# Editing a nanobody against a DUF2513 domain-containing protein

The target, a DUF2513 domain-containing protein from Bacillota: MKLNPDCIRDILLAVEENTGYRKELQISRALPLPEQLQKYDFETVAYHAKQCIMAGLLVKGHPFLRVEIPIADLTPAGHDFLANIRADTNWNRVKQKAKSVGSESLSILIQIASQVITSMLTQLHGF

The starting nanobody, numbered sequentially along the chain: QVQLVESGGGLVQPGGRLRLSCAASGFTGSILHRQWYRQSPGTERELVAAIKIAGGSKDYGDSVKGRFTISRDNAKTTVYLEMNSLKPEDTATYYCSALVSPTLYWGRGTQVTVSS

Every structure and binding outcome here is a prediction from modelled complexes, not a measurement.

## CDR1 and the CDR3 edge

When introduced into this binder, H33Y and T103S together improve predicted binding. In CDR1, H33 rests on target F64, and the longer tyrosine reaches target L65 as well. In CDR3, S103 keeps threonine's contact with target K23 and adds a hydrogen bond to the backbone of target N18. Framework Y37, already bonded to the target backbone at P63, gains a bond at L65. Either edit could be responsible, and both go forward in the incumbent, the best design so far.

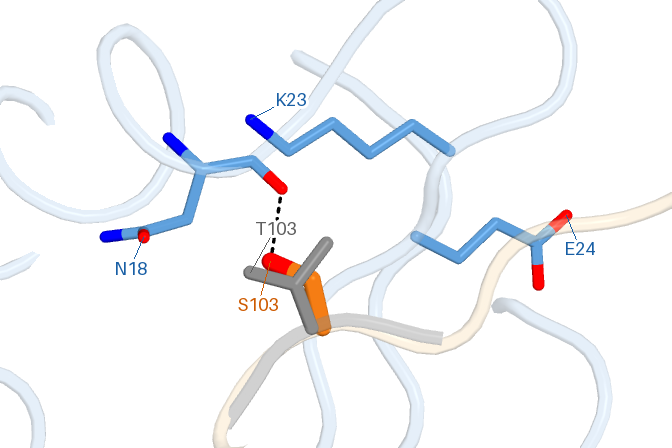
T103S beside target N18, K23 and E24, with the old side chain gray, the new one orange and target residues blue. Throughout, dashed lines are the polar contacts of just the one model drawn; the text follows the consensus of the predictions, so the two can differ.

If I had to sum up the prediction for P102I in a word, it'd be neutral. This CDR3 proline lies against target L25 and P34 and makes a backbone hydrogen bond with target Q26. Isoleucine preserves all that and reaches target P32, while binder S103 loses its bond to target N18. The proline ring is evidently replaceable, but with no gain the incumbent stays.

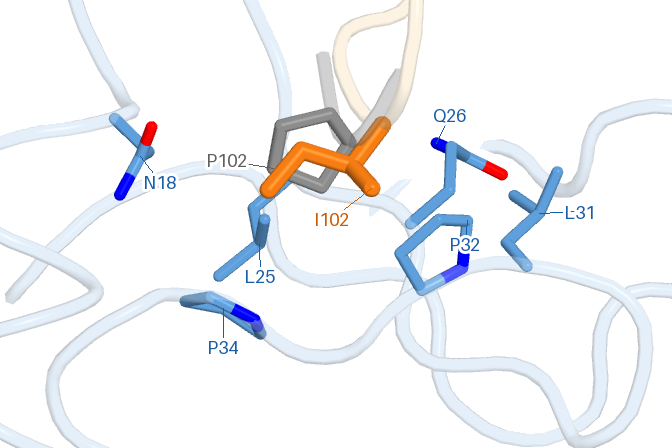
P102I with target N18, L25, Q26, L31, P32 and P34.

Y33F with L104K seems to diminish predicted affinity. F33 keeps target F64 but gives up L65. In CDR3, K104 retains leucine's backbone bond to target E24 and its contact with Q26, but trades packing on target F64 for a hydrogen bond to the H62 backbone. I suspect the new polar bond is poor compensation for lost hydrophobic contact, though I cannot divide the cost between the edits.

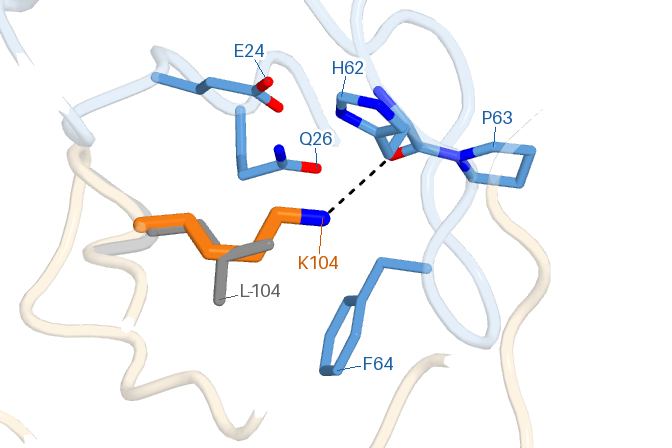
L104K with target E24, Q26, H62, P63 and F64.

## Around target K23

For S103A with Y105D, the predicted binding outlook is likely negative. Both CDR3 positions still touch target K23, but alanine has no hydroxyl and the bond to target N18 goes. Aspartate, despite its complementary charge, forms no salt bridge with the lysine and offers less surface than tyrosine. Binder S101 picks up a bond to the backbone of target P32, which does not rescue the mutant.

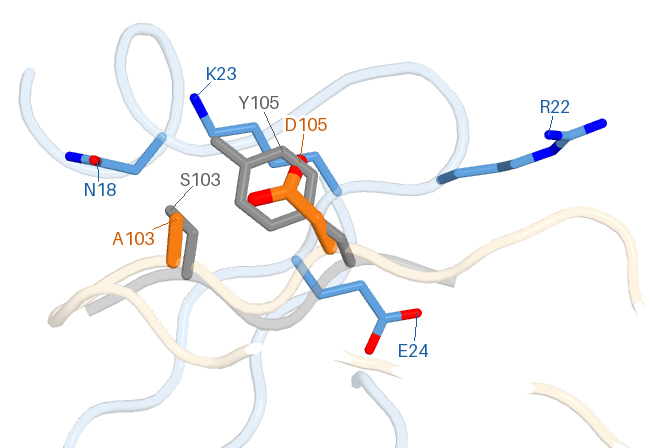
S103A and Y105D with target N18, R22, K23 and E24.

Y105W has essentially no effect on computed binding. Tryptophan lies against target K23 much as tyrosine does, and the larger ring finds no further partner. Binder Y37 loses its bond to the backbone of target L65 at no apparent cost, so I would be wary of using that bond to explain other outcomes. The incumbent keeps Y105.

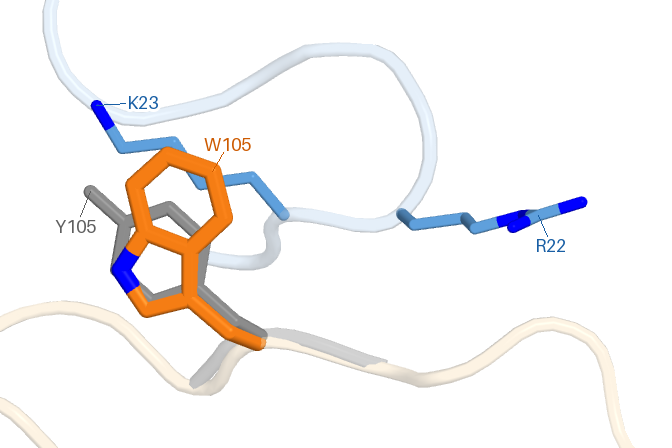
Y105W beside target R22 and K23.

In a word, the prediction for S101A with Y105K is worse. CDR3 residue S101 only grazes target L31 and P32, and alanine grazes just P32. K105 still contacts target K23, but now brings like charges close together. Binder Y37 also loses its bonds to the target backbone at P63 and L65. Repulsion is the natural suspect, although the alanine may contribute.

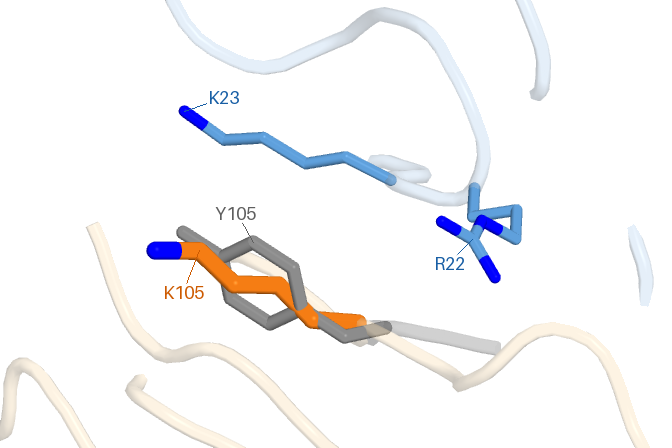
Y105K beside target R22 and K23.

## The hydrophobic patches at target F64 and L25

L99F with P102G appears to diminish predicted affinity sharply. In the incumbent, CDR3 residue L99 sits against target L31 and F64, while P102 covers target L25 and P34. The mutant cannot be placed reliably on the target, so there are no new contacts to read. Glycine removes a packing side chain and loosens the loop, and phenylalanine adds bulk nearby; either could unsettle CDR3.

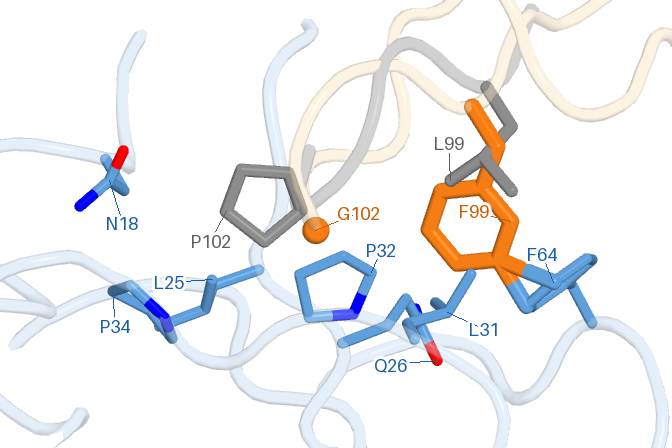
P102G and L99F, shown with target N18, L25, Q26, L31, P32, P34 and F64.

The modelled outlook for Y33R with L99N is likely negative. R33 holds on to target F64 but not L65. N99 hydrogen-bonds to target Q26 and abandons L31 and F64, and binder L104 comes off target F64 too. Binder Y37 and D59 gain packing on target F64 and L65 respectively, yet the mutant still falls behind. Polar replacements seem a poor match for this greasy surface.

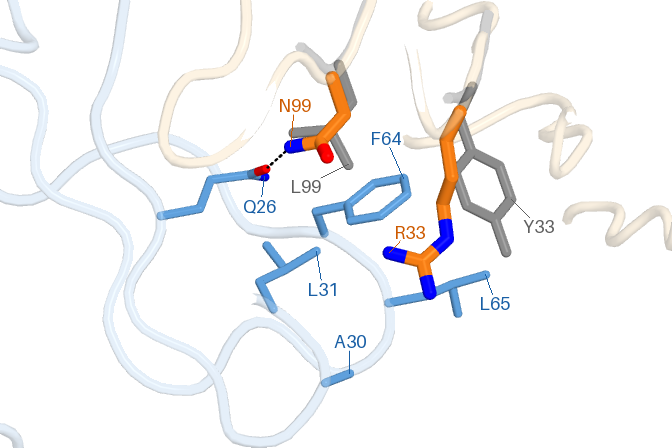
Y33R and L99N with target Q26, A30, L31, F64 and L65.

Introducing P102L impairs predicted binding. Leucine keeps proline's contacts with target L25, P34 and Q26 and extends to N18, and binder Y33 gains a hydrogen bond to target R66. Against that, binder L104 leaves target F64, and the bonds from binder S103 and Y37 to target N18 and L65 disappear. Isoleucine also lost the N18 bond without penalty, so the contacts do not clearly explain this result.

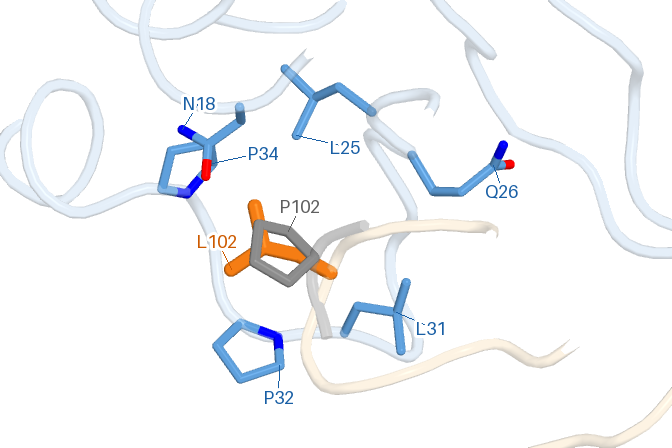
P102L with target N18, L25, Q26, L31, P32 and P34.

My one-word summary of the prediction for Y33F with Q35Y is worse. Y35, in CDR1, packs against target F64 as glutamine did, but F33 has no persistent contact with the target, and binder L104 loses target F64. Perhaps the bulkier residue at 35 crowds its neighbours off that ring. Y33F has appeared in another weaker mutant, though, and may carry a cost itself.

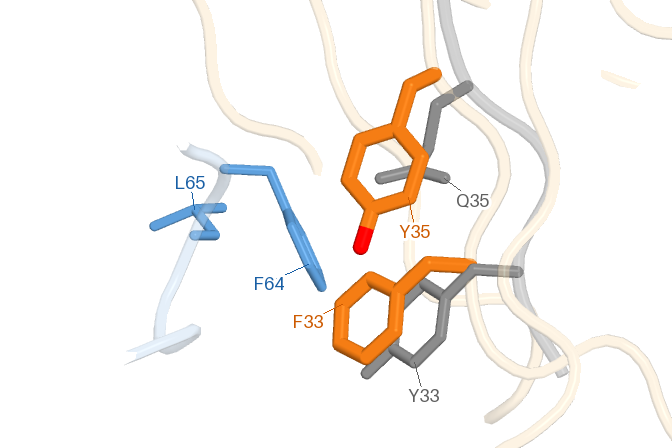
Q35Y and Y33F beside target F64 and L65.

P102M seems to leave predicted affinity intact. Methionine reproduces proline's packing on target L25 and P34 and the backbone bond to Q26, while binder S103 again loses target N18. A flexible hydrophobic chain fits here but covers nothing new, and the incumbent is unchanged.

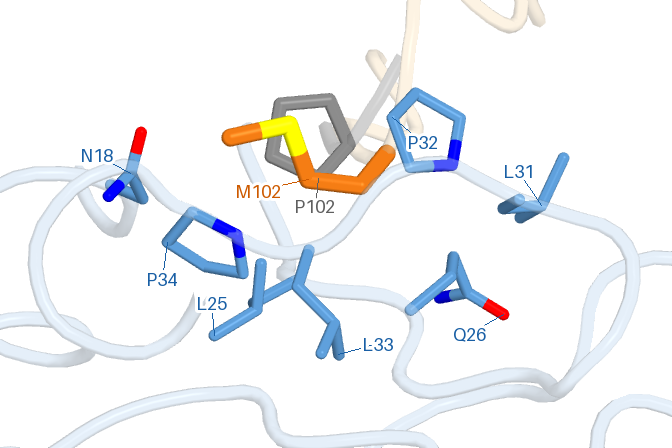
P102M with target N18, L25, Q26, L31, P32, L33 and P34.

For P102Y, the computed binding outlook is likely positive. Tyrosine keeps target L25, P34 and the Q26 backbone bond, and spreads onto N18, P32 and L33. Binder S103 loses its contacts with target N18 and K23, and binder Y37 its bond to target L65. As this is a lone edit, the gain belongs to it, probably because a broad, flat ring covers the proline-rich loop better than the aliphatic chains do. Y102 joins Y33 and S103 in the incumbent.

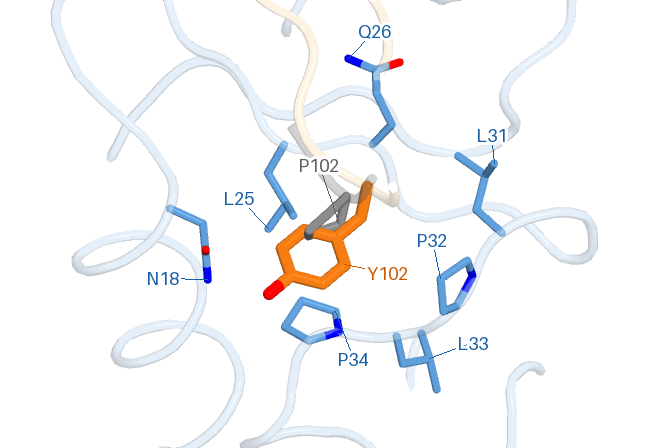
P102Y with target N18, L25, Q26, L31, P32, L33 and P34.

When introduced into this incumbent, D59F and L99F impair modelled binding. F59, in CDR2, touches target L65 just as aspartate did. F99 keeps target L31 and F64 and adds Q26. Nothing is visibly lost, so the contacts leave the decline unexplained. Both mutants carrying L99F fare poorly, which makes me cautious about a ring there, but each has a second edit.

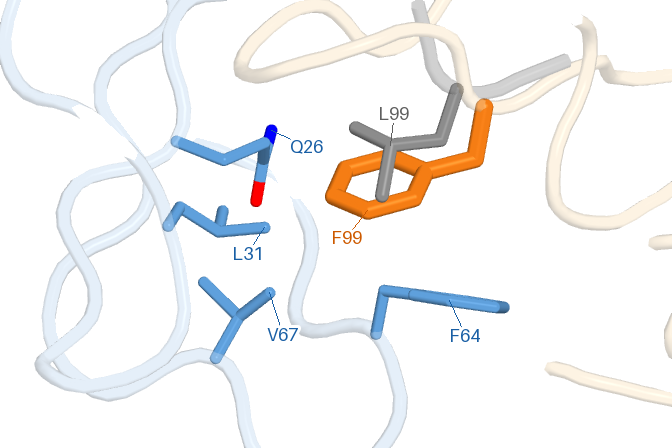
L99F with target Q26, L31, F64 and V67.

If I had to give Y102F a word, the prediction would be neutral. Phenylalanine retains target N18, L25, L33, P34 and the Q26 backbone bond, dropping only P32. That suggests the aromatic ring does the work and the hydroxyl matters little. The incumbent keeps tyrosine.

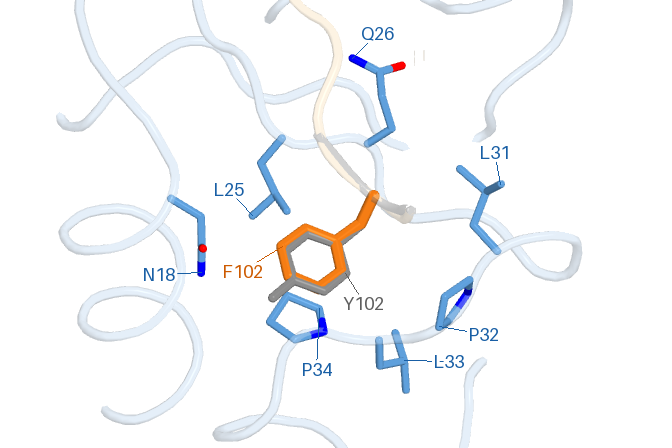
Y102F with target N18, L25, Q26, L31, P32, L33 and P34.

## Across CDR3 and the neighbouring strands

Q35V with Y105E looks to leave computed affinity about where it was. Valine still meets target F64, and glutamate lies along target K23 without forming a salt bridge. Framework W106 gains target K23 and loses H62, and binder Y37 loses its bond to target P63. Unless the edits offset each other, position 35 needs no amide and position 105 no ring. Neither edit is kept.

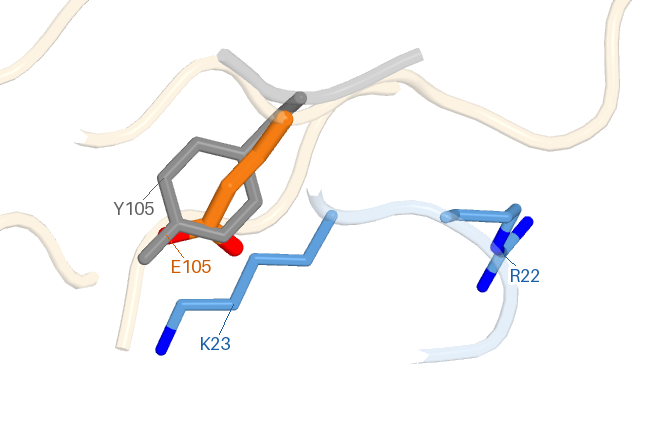
Y105E beside target R22 and K23.

The outlook for D59E with Y102V is a likely drop in predicted binding. E59 exchanges packing on target L65 for a salt bridge with R66. V102 keeps target L25, P34 and the Q26 backbone bond, but withdraws from N18, P32 and L33, the very surface tyrosine had added. I read that retreat as the likelier cause, and the salt bridge does not bring the mutant level.

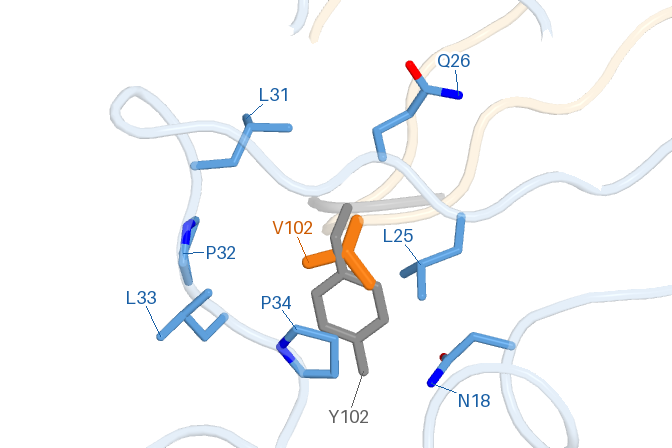
Y102V with target N18, L25, Q26, L31, P32, L33 and P34.

Introducing S101K and L104A greatly improves predicted binding. K101, like serine, only brushes target L31 and P32. A104 keeps the backbone bond to target E24 and contact with Q26, and touches F64, which leucine no longer does in the incumbent. Binder Y37 now packs on target F64 and shifts its backbone partner from P63 to L65. Framework E44 reaches target P63, while binder Y33 leaves target F64. The smaller residue may let the framework settle closer, but lysine could also help, perhaps through longer-range electrostatics. Both edits are kept.

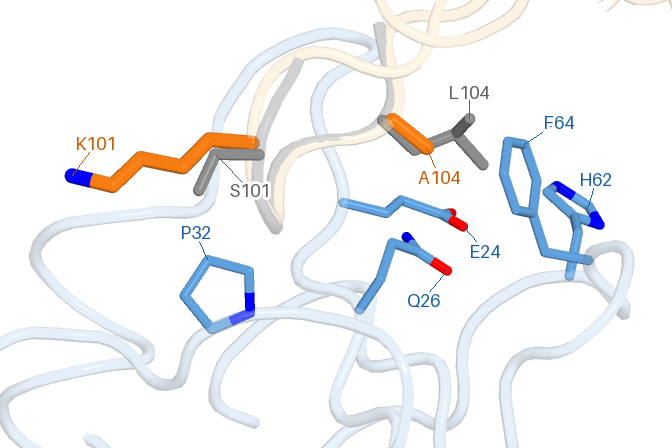
L104A and S101K with target E24, Q26, P32, H62 and F64.

## What the target asks of a binder

The best design carries H33Y, S101K, P102Y, T103S and L104A. It is predicted to bind far better than the start, with a confidently modelled interface.

Its sequence: QVQLVESGGGLVQPGGRLRLSCAASGFTGSILYRQWYRQSPGTERELVAAIKIAGGSKDYGDSVKGRFTISRDNAKTTVYLEMNSLKPEDTATYYCSALVKYSAYWGRGTQVTVSS

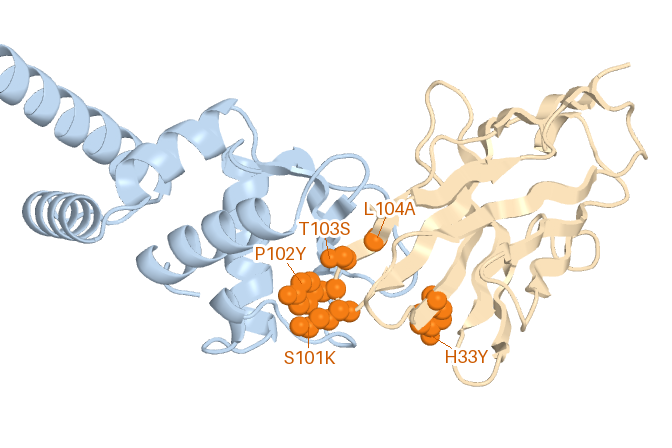
The final complex, target pale blue and binder pale orange, with side chains that differ from the start as orange spheres.

The predictions favor a CDR3 that runs along the target's strand edge, with backbone hydrogen bonds from binder 102, 104 and 106 to target Q26, E24 and R22. The clearest side-chain preference is an aromatic ring at binder 102, tyrosine or phenylalanine, covering target N18, L25, L33 and P34.

Target F64 is the other focus, surrounded by binder Q35, Y37, L99, A104 and W106. Here the models favor keeping leucine at 99 and a modest side chain at 35, with alanine at 104 supported only in company with K101. Around this core, binder E44, R45 and L47 meet target P63, H62 and L65, and binder D59 touches target L65 and forms a salt bridge with R66. Y33 and S103 helped as a pair, although Y33 ends without a steady contact. Binder 105, against target K23, accepts tyrosine, tryptophan or, alongside Q35V, glutamate.

The predictions argue against leucine at binder 102. More tentatively, since these edits came in pairs, they disfavor glycine or valine there, asparagine or phenylalanine at 99, phenylalanine or arginine at 33, tyrosine at 35, lysine at 104, and lysine or aspartate at 105. A new hydrogen bond or salt bridge is no assurance of progress, as several mutants gain one and still fall behind in predicted binding.